Client: I have a nanobody designed against a pre-mRNA-splicing factor SPF27 family protein from Alkalimarinus, possibly just one domain of it.

Target: MTTLHDELKSVSDAIKQQRDEINLQLHLAKGEVKDDLEDLEEKWRQLMDKMSEISQEAESAGRDILESAKELGTQIKEGYERIKAKI

Starting binder: QVQLAESGGGLVQPGGSLRLSCSASGGTDDIIYMGWYRQAPGKQRELVASIRLRRSIKTNYADSVKGRFTISRDNVEKRVYLEMNNLKPEDTAVYYCNAWGLFRDYWGQGTQVTVSS

In silico complex, binder last:
Amino acid sequence: MTTLHDELKSVSDAIKQQRDEINLQLHLAKGEVKDDLEDLEEKWRQLMDKMSEISQEAESAGRDILESAKELGTQIKEGYERIKAKI
Amino acid sequence: QVQLAESGGGLVQPGGSLRLSCSASGGTDDIIYMGWYRQAPGKQRELVASIRLRRSIKTNYADSVKGRFTISRDNVEKRVYLEMNNLKPEDTAVYYCNAWGLFRDYWGQGTQVTVSS
Repeated sequence: MTTLHDELKSVSDAIKQQRDEINLQLHLAKGEVKDDLEDLEEKWRQLMDKMSEISQEAESAGRDILESAKELGTQIKEGYERIKAKI
Repeated sequence: QVQLAESGGGLVQPGGSLRLSCSASGGTDDIIYMGWYRQAPGKQRELVASIRLRRSIKTNYADSVKGRFTISRDNVEKRVYLEMNNLKPEDTAVYYCNAWGLFRDYWGQGTQVTVSS
């Protein structure tokens, strides 16, 4: 359980760094980019909720949560890369 | 600064119903979502339900409340409601209103919901 939480935290910490970088550039965002950022922020919130959820689950359910979180993390990373190209 | 005001908690028997309300005031233009989290003693705070306030309606529910709870919004007043039906002892918790937008997060003070005979 603690190990699964730590793996999820590692995923989220890498994304948080990209998220913080985007936040510094937020004032440059146009309307379309802003909607895209809102969609990515929704995914970020889902990732944070998974971190809370994984702490309360048995190991097998926790592995499913971690796998889902890694997929979500990939989507967020790719989204931020597309946003960076537009700013 | 956004402030959230919750109401509607209380004591109810199993199978009963409650309606929670939360209003947002202050600089509310950047709020994207509002919703509810809950925390029972000894447990982590968990999402109950959320609803998108910008753009088209989009709702999210925890699996444990699907079919029993309904979240709704009043975008003009920046207010959300949580209709809680068929309440169970497991629903006992402090319920927190939450609002968030891009890189911003606001929390209410919490309202107690207790489901007991």

How does it sit?

Consultant: It lies against the target's helices. Nothing here is measured: a model predicts every structure and every effect on binding. Numbering runs sequentially along each chain, without an antibody scheme.

The binder's CDR2 residues R52, R54, R55 and K58 form salt bridges with an acidic stretch of the target: D35, E38, D39 and E42. In CDR1, I32 rests on target E38, and Y33 packs against and hydrogen-bonds to target E42. In CDR3, W100 covers target E41, E42 and R45, while L102 and F103 lie around target L26. Binder N98 and D105 engage target R45, and the framework reaches target D49, S52 and Q56.

Client: Judge the binder's I32Q variant: does predicted binding drop?

Consultant: Yes, it drops. I32 lies against target E38, whereas the glutamine variant has no reliable pose. Glutamate has a nonpolar stem beneath its charge, which a hydrophobic side chain may cover better than an amide does.

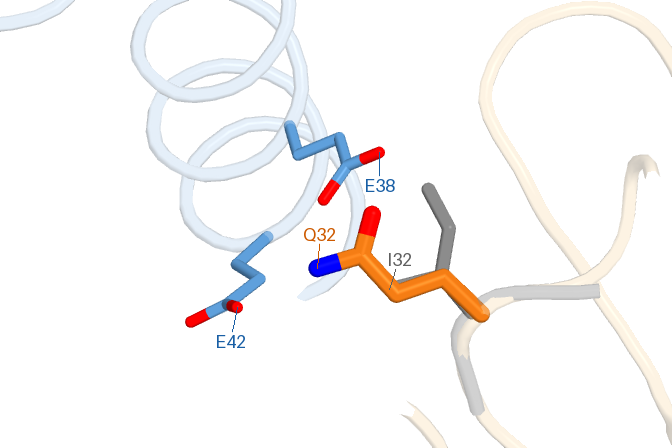
I32Q overlaid on the earlier pose near target E38 and E42, with the old side chain gray, the new one orange and target residues blue. Only one of the repeated predictions is pictured each time, with dashes for its possible hydrogen bonds; the text follows the consensus of the predictions, so the two can differ.

Client: Is W100G an improvement or a regression over the reference, our best design so far?

Consultant: A predicted improvement, and it becomes the reference. Glycine gives up the tryptophan's packing on target E41, E42 and R45. Binder Y33 shifts from target E42 to R45, binder R52 gains a salt bridge to target D39, and binder N60 hydrogen-bonds to target E42, though binder R55 loses its bond to the target's D35 backbone. Removing the bulky ring may let its neighbors settle more comfortably.

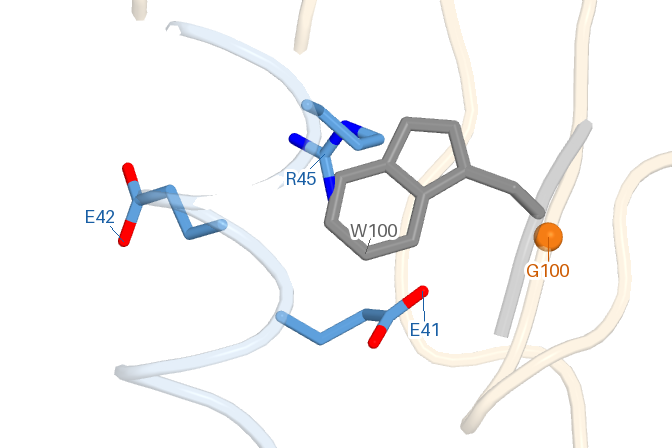
W100G beside target E41, E42 and R45.

Client: Does Y33D make it a weaker binder?

Consultant: Yes, it is predicted to be far weaker. The tyrosine packs on target R45; with aspartate, the binder's placement becomes uncertain. Pairing an acid with arginine sounds attractive, but it probably sacrifices nonpolar contact and brings negative charge near the target's acidic stretch.

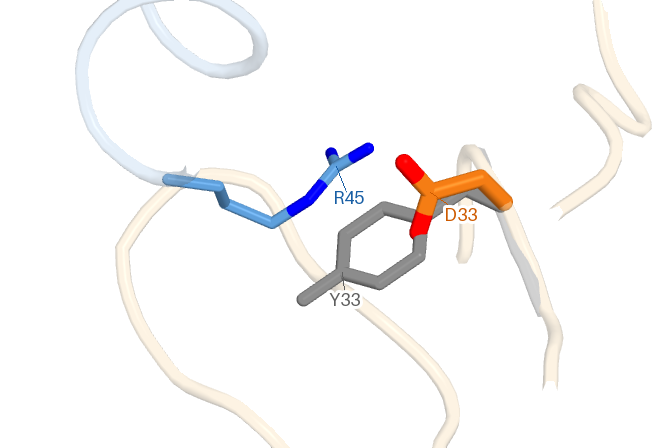
Y33D overlaid on the earlier pose, with target R45.

Client: Were the binder to carry F103Y, how would it fare?

Consultant: Likely far worse than the reference. F103 nestles against target R19, I22, N23 and L26, and the tyrosine variant yields no dependable pose. The added hydroxyl may be hard to fit, or costly to bury, in this partly hydrophobic patch.

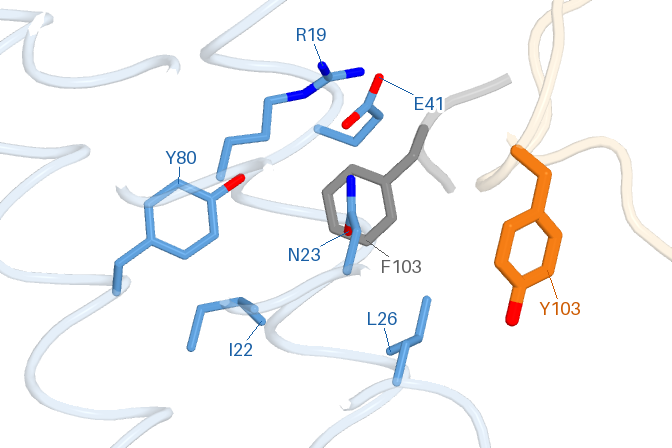
F103Y with target R19, I22, N23, L26, E41 and Y80.

Client: What happens to binding with F103S?

Consultant: It probably deteriorates sharply, again without a trustworthy pose. Small, polar serine presumably cannot replace the ring's coverage of target I22 and L26.

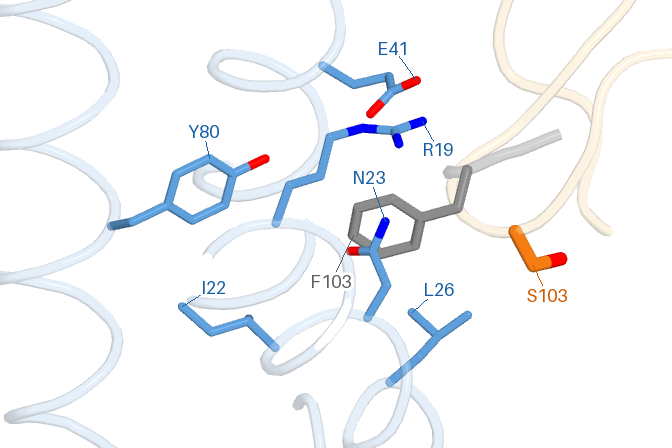
F103S with target R19, I22, N23, L26, E41 and Y80.

Client: Judge R54Q+F103L: does binding drop?

Consultant: Yes, steeply in the prediction. The substitutions remove the charge that pairs with target D35 and E38, along with the ring beside target L26. No convincing pose emerges, and this round cannot apportion the damage.

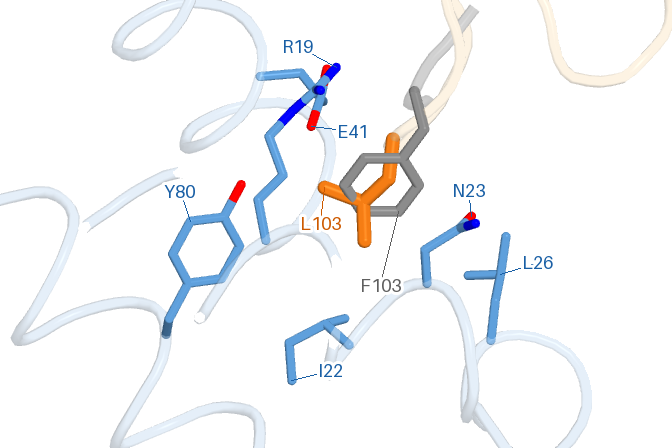
F103L with target R19, I22, N23, L26, E41 and Y80.

Client: Is I32F+G101E an improvement or a regression?

Consultant: A computed improvement, so both join W100G in the reference. Where isoleucine packs on target E38, phenylalanine spans E38 and E41. Position 101 only grazes target E41 before and after, and binder R52 loses its bridge to target D39. The broader ring is a plausible explanation, but neither substitution can take the credit alone.

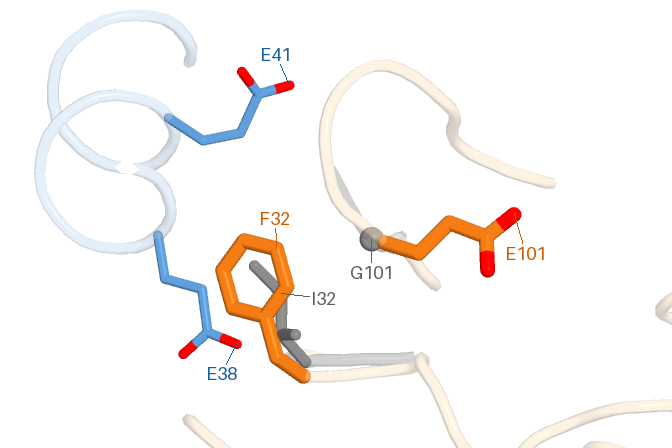
I32F+G101E beside target E38 and E41.

Client: Does R54Q by itself weaken binding?

Consultant: Yes, the model makes it much weaker. Arginine forms salt bridges with target D35 and E38 and packs on E38, while glutamine merely brushes target K34 and E38. Binder L102 also loses its packing on target L26. A neutral amide seems a poor stand-in for positive charge here.

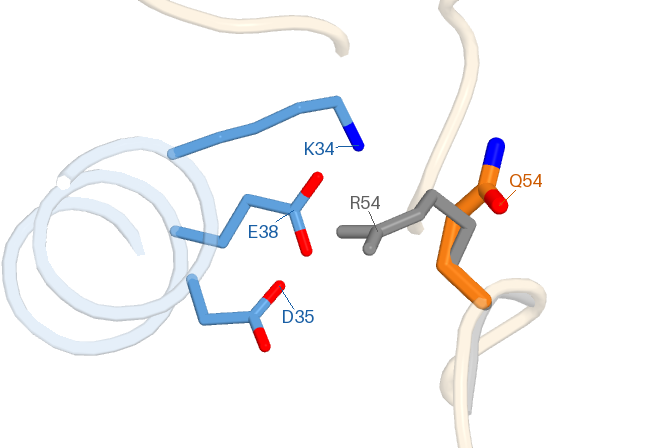
R54Q with target K34, D35 and E38.

Client: How would the binder fare with F103I?

Consultant: Likely worse than the reference. In this design F103 covers its patch from target R19 to L26 and makes a backbone hydrogen bond to target E41. Isoleucine keeps only the packing on target N23, suggesting that shape matters as well as hydrophobicity.

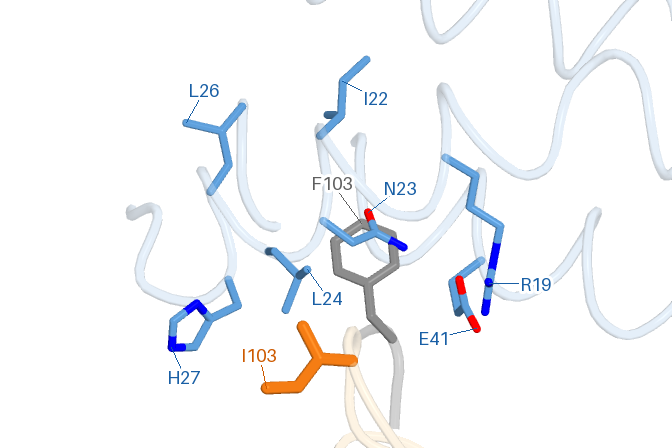
F103I with target R19, I22, N23, L24, L26, H27 and E41.

Client: What happens with F103D?

Consultant: Binding probably deteriorates badly. Of the phenylalanine's partners, aspartate keeps only target L26, a poor neighbor for a charged group. Binder R52 regains its bridge to target D39, which apparently cannot compensate.

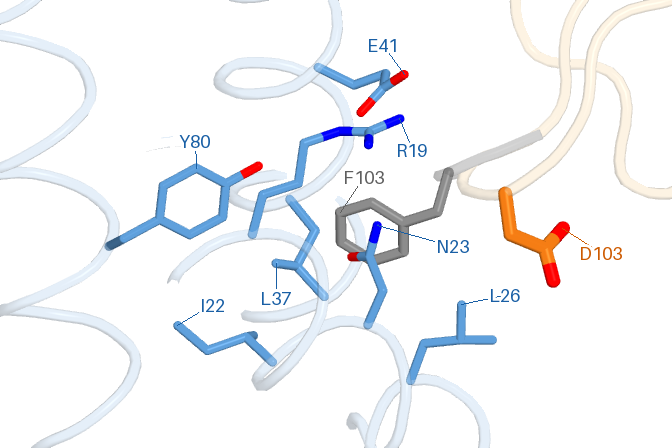
F103D with target R19, I22, N23, L26, L37, E41 and Y80.

Client: Judge R54S: does binding drop?

Consultant: Yes, the predicted drop is large. Serine offers a hydrogen bond to target E38 in place of arginine's salt bridges. Binder R52 picks up target E38 and D39, but binder R55 loses target E38, and L102 and F103 lose target L26 and I22, respectively. As with glutamine, the disturbance reaches CDR3, so R54 may help position the whole binder.

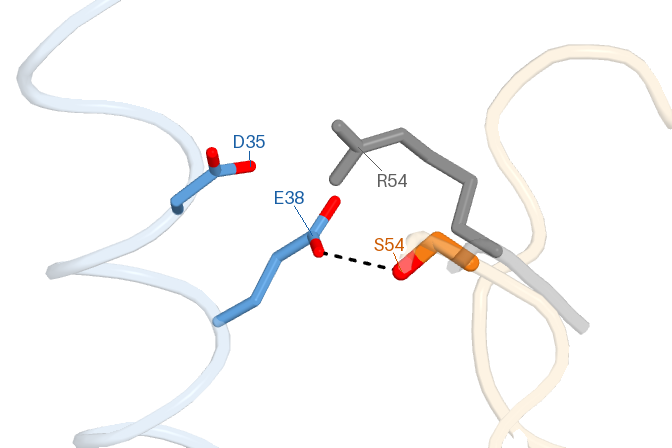
R54S with target D35 and E38.

Client: Is F32Y an improvement or a regression?

Consultant: Neither; it is predicted to perform on par, and the reference keeps F32. Tyrosine still packs on target E38 and adds a hydrogen bond to target R45, while packing on target E41 passes to binder F103. An extra hydrogen bond need not pay, perhaps because its partners must give up water to form it.

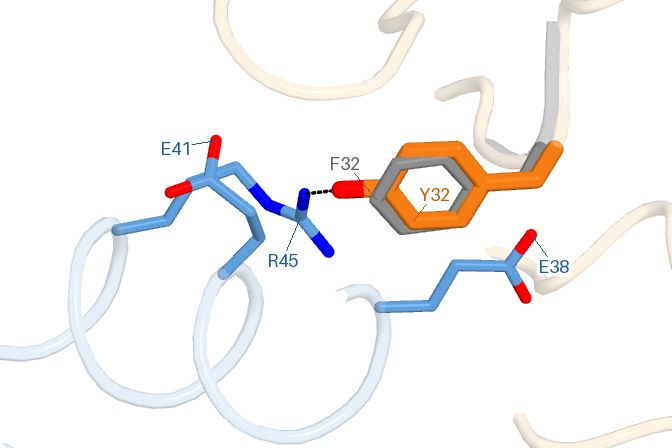
F32Y with target E38, E41 and R45.

Client: Does F32Y+F103I make it a weaker binder?

Consultant: Yes, far weaker by prediction. Y32 packs on target E38 and E41 and bonds to target R45, and binder R52 bridges to target D39. However, I103 holds target N23 and L26 while losing R19, I22 and the backbone bond to E41. The single substitutions point to F103I as the main liability, though the contacts do not explain why the pair falls further.

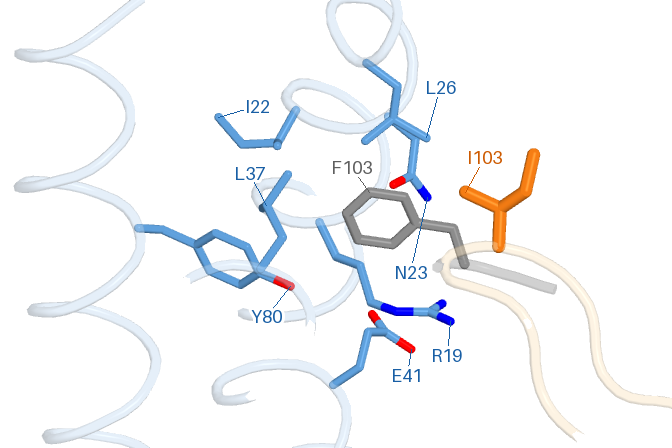
F103I with target R19, I22, N23, L26, L37, E41 and Y80.

Client: Were it to carry F32I+L102Y, how would it fare?

Consultant: Likely far worse than the reference, with no well-defined pose. Position 32 gives up the ring spanning target E38 and E41, and tyrosine replaces a leucine tucked against target L26, L37 and E38. Crowding at 102 is plausible, but either substitution could contribute.

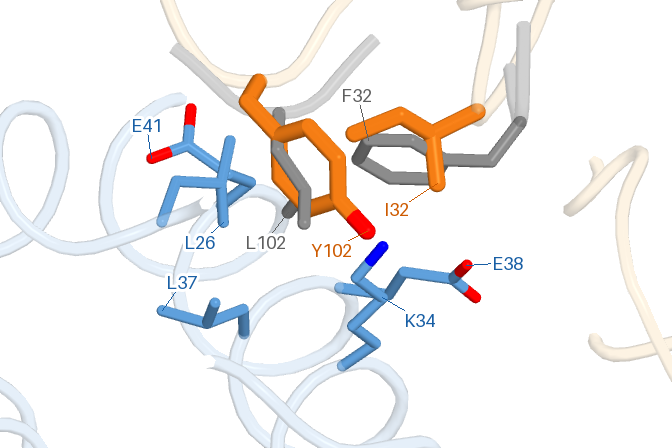
F32I+L102Y with target L26, K34, L37, E38 and E41.

Client: What happens with L102W+F103D?

Consultant: Binding probably deteriorates severely, and the pose is unresolved. Both binder residues that pack on target L26 change, one growing bulky and the other charged. F103D is already very damaging alone, so this says little about tryptophan at 102.

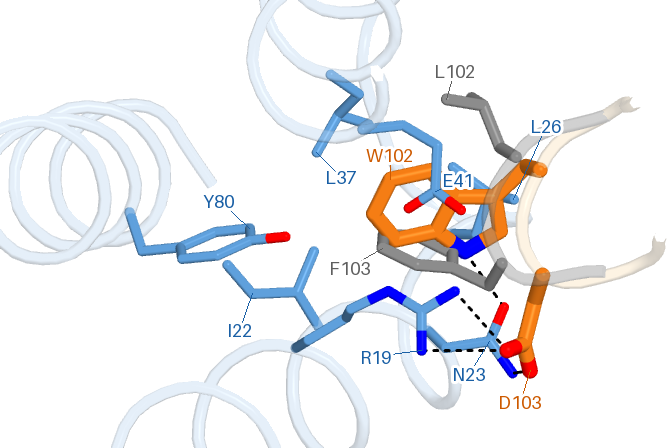
L102W+F103D with target R19, I22, N23, L26, L37, E41 and Y80.

Client: Judge Y33V: does binding drop?

Consultant: No, it is predicted to climb, and this becomes the reference. Valine packs on target R45 as tyrosine does, and binder Q44 gains a backbone hydrogen bond to target Q56. Taken with the aspartate result, this suggests position 33 needs nonpolar contact but no ring. A smaller side chain may let the framework settle closer.

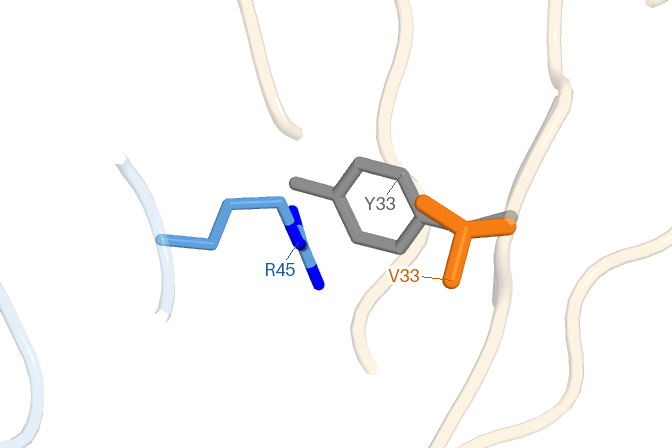
Y33V beside target R45.

Client: Which design is best overall?

Consultant: The one carrying I32F+Y33V+W100G+G101E. It is predicted to bind far better than the start, with a confidently modelled interface.

Final binder: QVQLAESGGGLVQPGGSLRLSCSASGGTDDIFVMGWYRQAPGKQRELVASIRLRRSIKTNYADSVKGRFTISRDNVEKRVYLEMNNLKPEDTAVYYCNAGELFRDYWGQGTQVTVSS

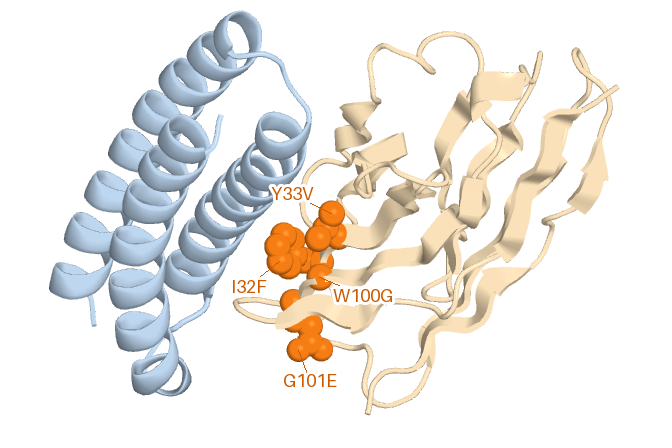
The whole final complex, with the target pale blue, the binder pale orange and the side chains that differ from the start as orange spheres.

Client: So what does this target want from a binder?

Consultant: The predictions favor positive charge facing target D35, E38, D39 and E42, supplied by binder R52, R54, R55 and K58. Beside that, they favor hydrophobic packing: binder F103 on target R19, I22, N23 and L26, and binder L102 on target L26 and L37, although 102 is never varied alone.

Elsewhere on the binder, they favor an aromatic ring at 32 over target E38, compact valine at 33 against target R45, and glycine over tryptophan at 100. E101 is carried along with no clear role. Binder N98 and D105 hold target R45, and framework Y37, Q44 and R45 hold target D49, Q56 and S52, but these positions go untested.

The predictions argue against neutralizing R54, placing glutamine at 32 or aspartate at 33, and replacing F103, where even tyrosine fares far worse.